The target is a YdhG-like domain-containing protein from Lactobacillaceae, possibly one domain of a longer chain. The site combines a patch of β-strands with neighboring loops, offering both aromatic and positively charged side chains.

Target sequence: MPSRVKVTDTNDYINKAAIAAQPILSTLAQLITSELLDFTAKIKWNLPFYEHDKQYVSIAAYQAHVSLSISADLDDATLTAAKTAGYATGQKRLNIGLDQPVPVALVRQVLQLIA

The starting design is a helical minibinder of 65 residues: DDEEELEDFIEDILAYFKNGKTPPYEIYREARRLIRRYRRELKSEEVEMAVDMLNDILDEIEEEE

Computed backbone of the complex, before any changes:
Amino acid sequence: MPSRVKVTDTNDYINKAAIAAQPILSTLAQLITSELLDFTAKIKWNLPFYEHDKQYVSIAAYQAHVSLSISADLDDATLTAAKTAGYATGQKRLNIGLDQPVPVALVRQVLQLIA
Amino acid sequence: DDEEELEDFIEDILAYFKNGKTPPYEIYREARRLIRRYRRELKSEEVEMAVDMLNDILDEIEEEE
């Protein structure tokens, strides 16, 4: 079982992430706080979380990408926009490859699904 | 505490990814059992969030295979 390094807040998580992931994580964190003003930042499951009522968004760095995950399913318009822009998705997440730029407009569209 | 147990399990799975490793198959099976159990027994918003996140993590792991 690999050891778990506990993080204390979003900045700590970002500073401990892979170098290539750090600018992506930083940009996502800034977009989340600017778009979702009522959300409260915290650490859950050793990941940055932003919560308000029943809604949440989190960011996570994986081996080959960063995920932006939200509490709602992505709608068809958002799935189409992600596909057209060349970004992979899951049911409730947008994935940004470590060699891809942060798609600011698409990220804002995803965040508005839970705003 | 059910919420704490689920949180610990999620953190363990994510630790494999942070260290560049794939979780063992036994972990996959246990994770799927926990999801099914906790979805039927959802008692709080916190448990619901944890189950949703674990599902999302498992989908990510399967895509990397």
């Amino acid at each position: 079982m690999p050891s778990r390094v506990k993080v204390t807040d979003t900045n700590d998580y970002i500073n401990k992430a892979a170098i290539a992931a750090q600018p992506i994580l930083s940009t996502l964190a800034q977009l989340i706080t600017s778009e979702l003003l009522d959300f409260t930042a915290k650490i859950k499951w050793n990941l940055p979380f932003y919560e308000h009522d029943k809604q949440y968004v989190s960011i996570a760095a994986y081996q080959a990408h960063v995920s932006l995950s939200i509490s709602a399913d992505l709608d068809d318009a958002t799935l189409t926009a992600a596909k057209t822009a060349g970004y992979a998705t899951g049911q409730k997440r947008l994935n940004i490859g470590l060699d891809q730029p942060v798609p600011v407009a698409l990220v804002r569209q995803v965040l508005q699904l839970i705003a | 505490d059910d919420e704490e147990e689920l949180e610990d399990f999620i953190e363990d799975i994510l630790a494999y990814f942070k260290n560049g490793k794939t979780p063992p198959y036994e972990i996959y099976r246990e994770a799927r059992r926990l999801i099914r159990r906790y979805r039927r027994e959802l008692k709080s918003e916190e448990v619901e969030m944890a189950v949703d996140m674990l599902n999302d993590i498992l989908d990510e792991i399967e895509e990397e295979e």

The structures and all effects on binding described here come from computer modelling, not laboratory measurement.

At the start, binder helix 1 lies against the target's Arg4, Trp45, Leu47 and Tyr62, while helix 3 reaches its Lys44, Trp45, Phe49, Lys54, Tyr56 and Arg93. Each trial mutates the binder and compares the result with the reference, the best design so far.

Trial 1, Glu11Gln/Met53Ser/Asp56Trp, comes out behind the starting design in the prediction. In the reference, binder Glu11 forms salt bridges with target Arg4 and Lys6, and on helix 3, Met53 rests on target Trp45 while Asp56 pairs with target Arg93. The variant gives up two charges and a hydrophobic side chain, any of which could matter. Its placement on the target is too uncertain to assign new contacts.

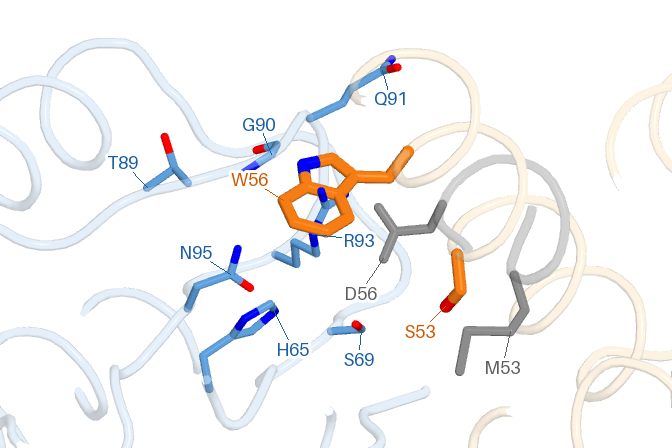
Asp56Trp and Met53Ser laid onto the earlier pose near target Gln91 and Arg93, with old side chains gray, new ones orange and target residues blue. Dashes in these pictures mark polar contacts in a single prediction; some don't hold up in repeat predictions, and the text doesn't count them.

Trial 2, Lys18Glu, is computed to be favorable. The helix 1 lysine only grazes the target. Glutamate forms a salt bridge with target Arg4, packs against Tyr62 and makes a backbone hydrogen bond with Gln63. Although binder Glu11 loses its own bridge to Arg4, an acid at position 18 appears to suit this positively charged neighborhood. The variant becomes the reference.

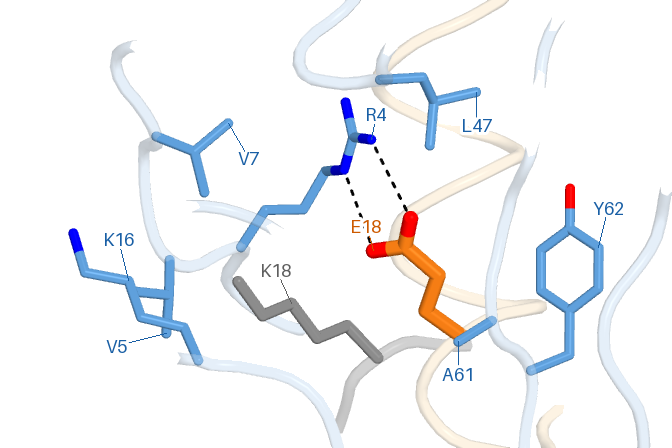
Lys18Glu with target Arg4, Leu47 and Tyr62.

In trial 3, Ala15Met/Met49Ile/Met53Asp falls far behind in the prediction, with no dependable pose. Binder Ala15 sits against target Pro2 and Arg4 in the reference, Met49 spreads over target Trp45, Phe49 and Tyr56, and Met53 also touches Trp45. Burying an aspartate beside aromatic rings is usually costly, but the larger side chain at 15 or the branched one at 49 could also be responsible.

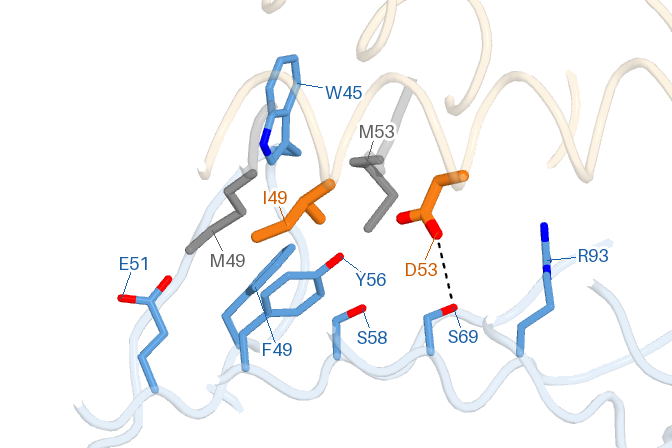
Met49Ile and Met53Asp with target Trp45, Phe49 and Tyr56.

Trial 4, Glu7Asp/Phe17Leu/Asp52Ser, comes out ahead in the prediction. On helix 1, Asp7 keeps the glutamate's packing on target Trp45 and adds a hydrogen bond, while Leu17 takes over the phenylalanine's contact with target Tyr62. On helix 3, Ser52 packs and hydrogen-bonds with target Tyr56, which the aspartate scarcely reached. Salt bridges also form from binder Glu11 to target Arg4 and from binder Asp59 to target Arg93. This trial cannot divide the credit, and all three mutations carry forward.

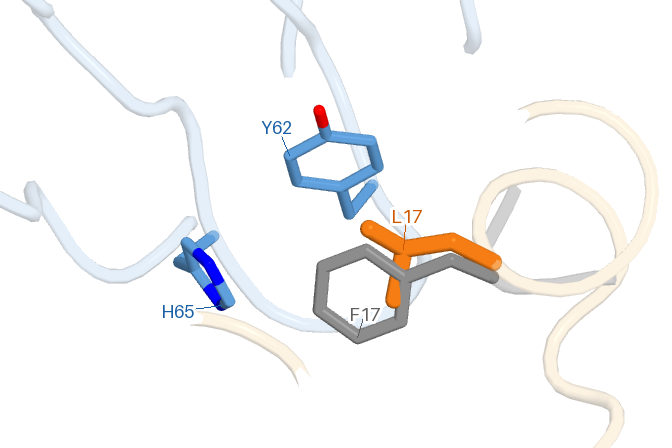
Phe17Leu with target Tyr62 and His65.

Trial 5, Glu11Gln/Gly20Ala/Glu48Ile, is computed to be unfavorable. Binder Gln11 still touches target Trp45, but its salt bridge to Arg4 becomes a hydrogen bond. In the binder's loop, Ala20 packs on target Gln63, which glycine only brushed, and Ile48 loses the glutamate's faint contact with target Lys54. Weaker attraction to Arg4 is a plausible cause, though binder Met49 and Ser52 also lose some packing.

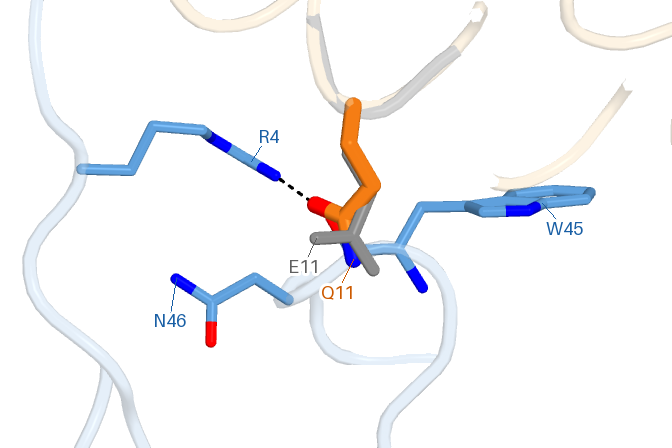
Glu11Gln with target Arg4, Trp45 and Asn46.

For trial 6, Asp7Glu/Ile10Gln/Glu64Asp, the computed effect is strongly unfavorable. Binder Glu7 lacks the aspartate's hydrogen bond to target Trp45. Gln10 supplies one and still packs there, but replaces a hydrocarbon side chain with a polar one. Near the end of helix 3, Asp64 loses the glutamate's hydrogen bond to target His65. A new hydrogen bond need not make up for lost hydrophobic character, which may be the lesson here.

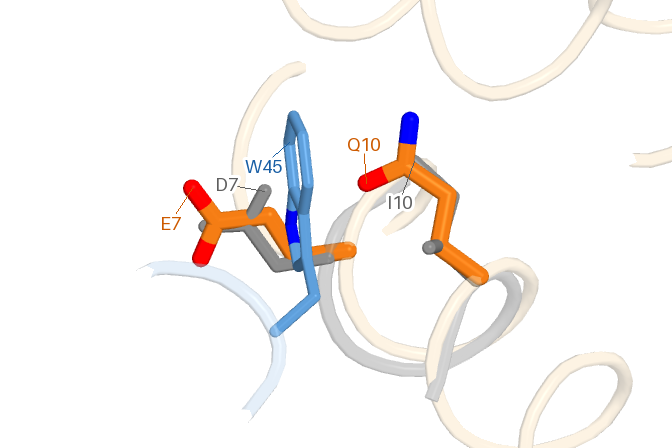
Asp7Glu and Ile10Gln beside target Trp45.

Trial 7, Asn55Glu/Glu60Ala/Glu64Ala, comes out about level in the prediction. Position 55 has no lasting contact either way. Binder Ala60 surrenders hydrogen bonds to target His65 and Ser67 and a salt bridge to Arg93, and Ala64 also lets go of His65. These polar contacts seem to add little overall, perhaps because water can replace them. The reference is unchanged.

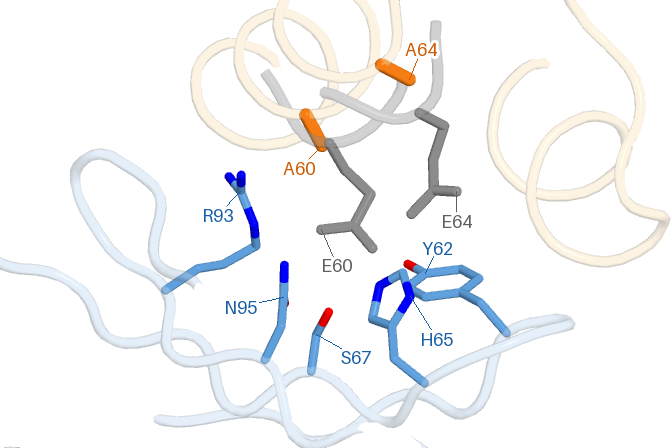
Glu60Ala and Glu64Ala with target His65, Ser67 and Arg93.

Trial 8, Leu17Asn/Lys21Arg/Ala50Leu, lands far behind in the prediction, and the model cannot place it reliably. In the reference, binder Leu17 contacts target Tyr62, the loop residue Lys21 skims target Pro2, and binder Ala50 sits against target Trp45. Asparagine may be too polar for the tyrosine, or leucine too large for the space beside the tryptophan.

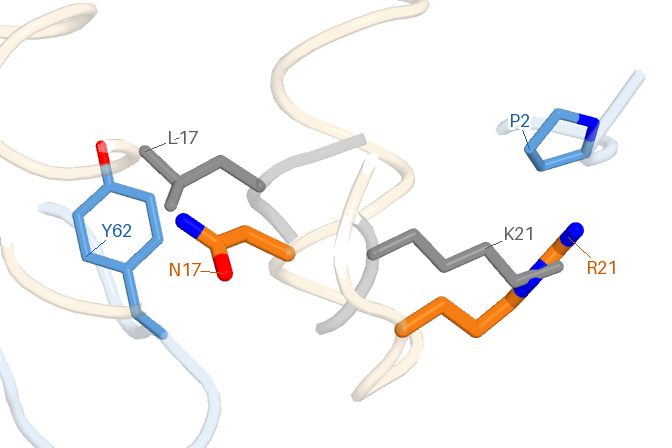
Leu17Asn and Lys21Arg with target Pro2 and Tyr62.

Trial 9, Leu17Phe, is computed to be unfavorable. The restored ring packs on target Tyr62 as leucine does, but binder Glu18 and Glu60 both lose their packing on that tyrosine. The smaller leucine may leave its neighbors more room. This single reversal suggests that Phe17Leu contributed to the gain in trial 4.

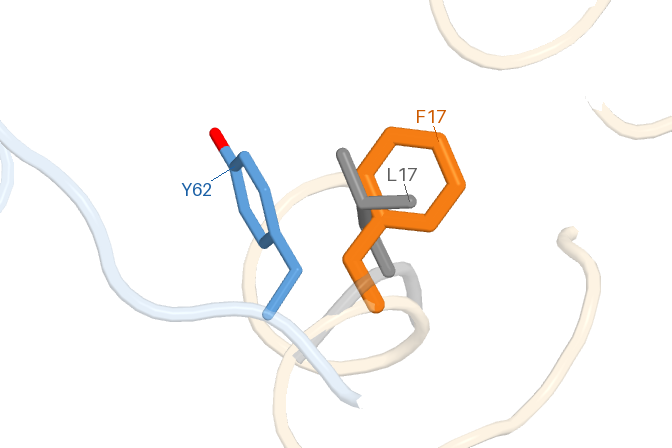
Leu17Phe beside target Tyr62.

With Glu18Leu, trial 10 drops far behind in the prediction. Leucine keeps the packing on target Tyr62 and the backbone hydrogen bond with Gln63, but cannot form the salt bridge to Arg4. Some helix 3 packing disappears as well. Since only one residue changes, this is good evidence that the charge at binder position 18 matters.

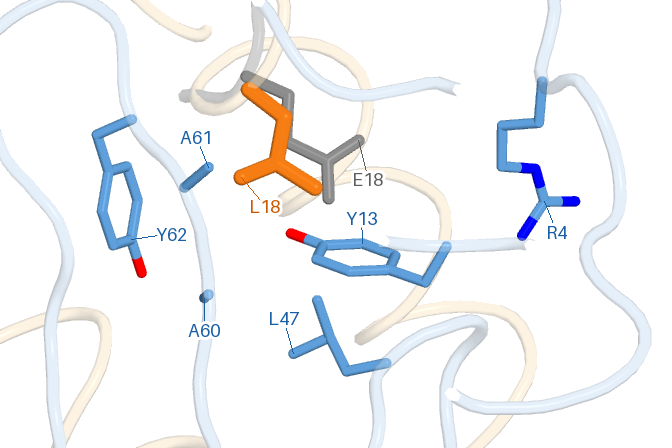
Glu18Leu with target Arg4, Leu47 and Tyr62.

Trial 11, Ser52Met, is computed to be roughly neutral. Methionine loses the serine's hydrogen bond to target Tyr56, but still packs there and extends to target Ser71. Extra packing apparently offsets the lost bond, and the reference keeps its serine.

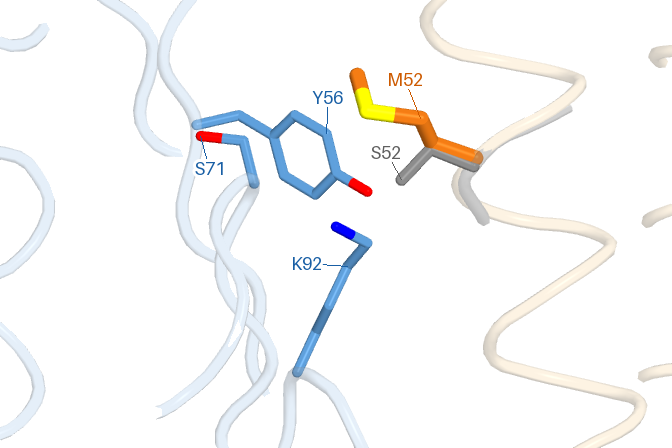
Ser52Met with target Tyr56, Ser71 and Lys92.

Trial 12, Glu45Ser/Met53Phe/Ile57Leu, moves ahead in the prediction. All three mutations lie on helix 3. Binder Phe53 retains the methionine's contacts with target Trp45 and Phe49, adds Leu47, and makes a backbone hydrogen bond with Tyr56, while binder Met49 withdraws from Trp45 and Phe49. Ser45 touches target Lys54 as the glutamate did, and Leu57 comes just within reach of target Tyr62 and Arg93. The backbone hydrogen bond with target Gln63 passes from binder Glu18 to Asn19. A ring filling the hydrophobic patch is the likeliest explanation, although it is not tested alone. The reference takes all three mutations.

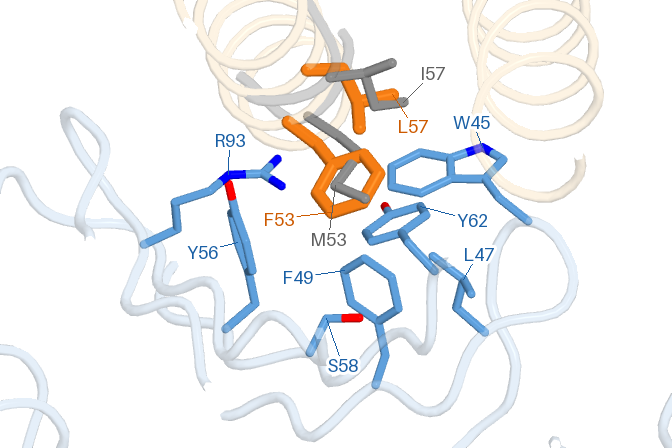
Met53Phe and Ile57Leu with target Trp45, Leu47, Phe49 and Tyr62.

In trial 13, Ile10Glu/Leu14Tyr/Glu63Pro is computed to be strongly unfavorable. The binder shifts on the target. Its Glu10 hardly reaches target Trp45, where isoleucine packed, and Tyr14 loses the leucine's contacts with target Leu47 and Tyr62. Pro63 loses a faint contact with target Thr89 and Gly90 and may disturb the end of helix 3. Added charge and bulk on the hydrophobic face of helix 1 could explain the displacement.

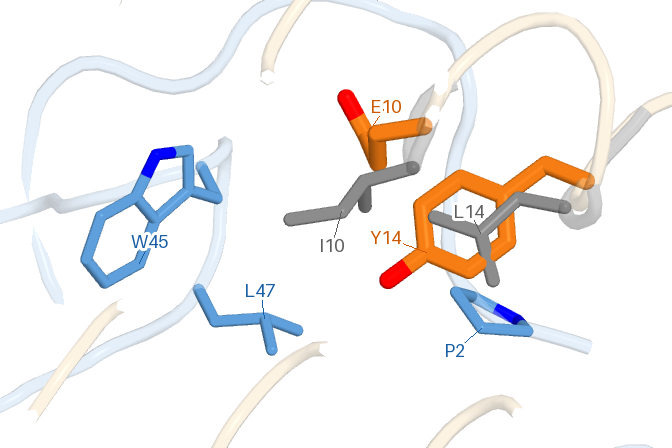
Leu14Tyr and Ile10Glu near target Trp45 and Leu47, with the old binder laid onto the new pose.

Trial 14, Leu14Asn/Glu18Phe/Glu48Pro, trails by a wide margin in the prediction. Binder Asn14 hydrogen-bonds to target Tyr62 but gives up the leucine's packing on Arg4, Leu47 and Tyr62. Phe18 loses the salt bridge to target Arg4, and Pro48 loses one to target Lys54. Proline also lacks the backbone NH that a helix normally uses. Trial 10 suggests that losing Glu18 could account for much of the drop.

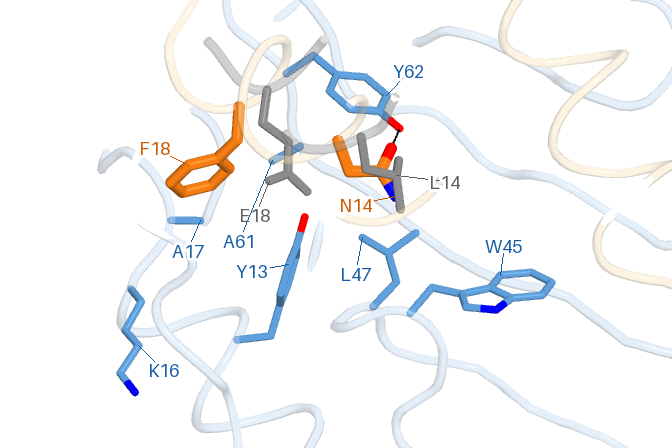
Glu18Phe and Leu14Asn with target Leu47, Ala61 and Tyr62.

Trial 15, Glu18Asp, comes out behind in the prediction. Aspartate preserves the salt bridge to target Arg4 but no longer packs on Tyr62, and binder Asn19 loses its backbone hydrogen bond with target Gln63. Length therefore seems to matter along with charge: glutamate's extra methylene lets it reach both the arginine and the ring.

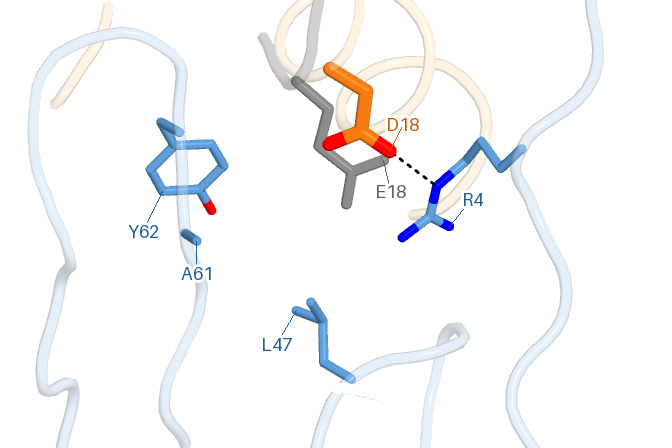
Glu18Asp with target Arg4 and Tyr62.

The computed result of trial 16, Ile10Phe/Glu18Ile/Asp56Ala, is very unfavorable, and no trustworthy pose emerges. The mutations remove the acids that pair with target Arg4 and Arg93, along with the side chain through which binder Asp56 hydrogen-bonds to the backbone of target Lys92. They also enlarge binder residue 10, which packs on target Trp45. The result agrees with the other substitutions of Glu18, but says little about either accompanying mutation alone.

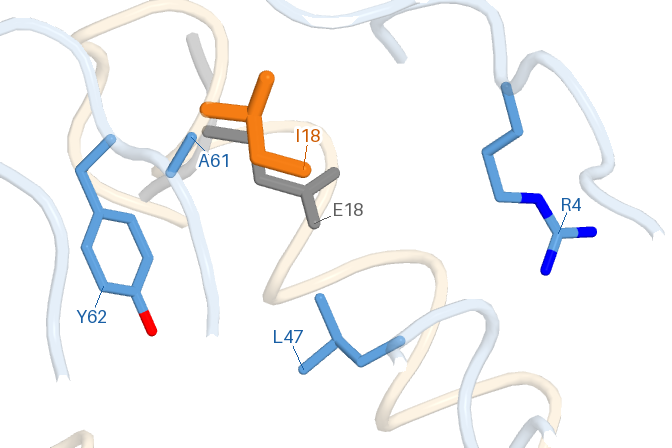
Glu18Ile with target Arg4, Leu47 and Tyr62.

Trial 17, Ile10Ala, slips behind in the prediction. Alanine still touches target Trp45, and the backbone hydrogen bond with target Gln63 simply moves from binder Asn19 to Glu18, so the contacts explain little. A methyl group presumably covers less of the indole ring than isoleucine does.

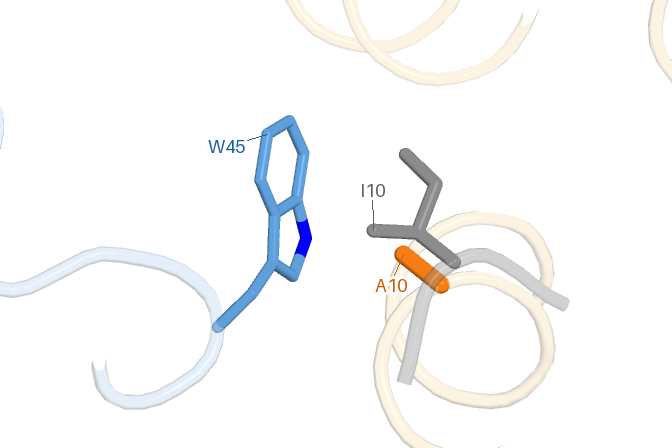
Ile10Ala beside target Trp45.

Trial 18, Asp12Asn/Glu60Ala/Glu63Asp, is computed to be favorable. Binder Asn12 releases target Met1, and Ala60 gives up its bonds to target His65 and Arg93. Binder Asp63 forms a salt bridge with Arg93, whereas the glutamate only brushed target Thr89 and Gly90. Binder Asn55 and Asp59 also gain hydrogen bonds with target Gln91. Glu60Ala was part of the neutral trial 7, so the benefit may come from rearranging the acids around Arg93, though no mutation is isolated. All three are kept.

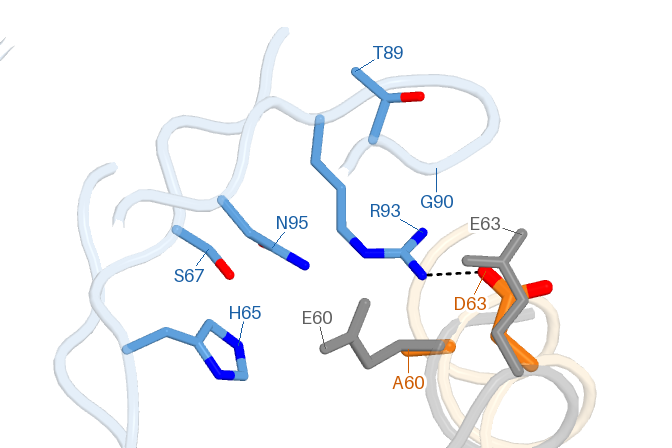
Glu60Ala and Glu63Asp with target His65, Thr89 and Arg93.

This variant is the best overall. It comes out far ahead of the start in the prediction, with a confidently modelled interface, and combines the mutations of trials 2, 4, 12 and 18.

Final sequence: DDEEELDDFIENILAYLENGKTPPYEIYREARRLIRRYRRELKSSEVEMAVSFLNDLLDAIEDEE

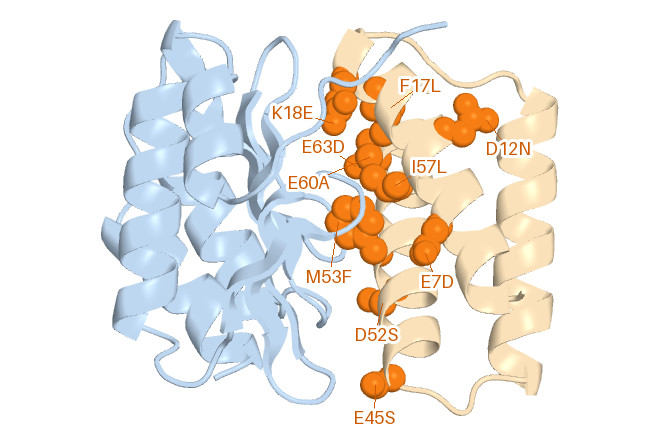
The final complex, with the target pale blue, the binder pale orange and side chains that differ from the start as orange spheres.

For this target, the predictions favor a hydrophobic center flanked by well-placed acids. The center consists of binder Ile10 and Ala50 on target Trp45, Leu14 on target Leu47 and Tyr62, Leu17 on Tyr62, and Phe53 across target Trp45, Leu47, Phe49 and Tyr56. Single mutations support isoleucine over alanine at 10 and leucine over phenylalanine at 17, while the evidence for the others comes from combinations.

The clearest preference is for glutamate at binder position 18, which reaches both Arg4 and Tyr62 of the target. Binder Glu11 shares that arginine, Asp7 hydrogen-bonds to target Trp45, and binder Asp56, Asp59 and Asp63 gather around target Arg93. Position 52 accepts serine or methionine, and the acids at 60 and 64 appear dispensable. The predictions argue against neutralizing or shortening Glu18 and, less directly, against polar side chains at binder positions 10, 14, 17 and 53 or proline within helix 3.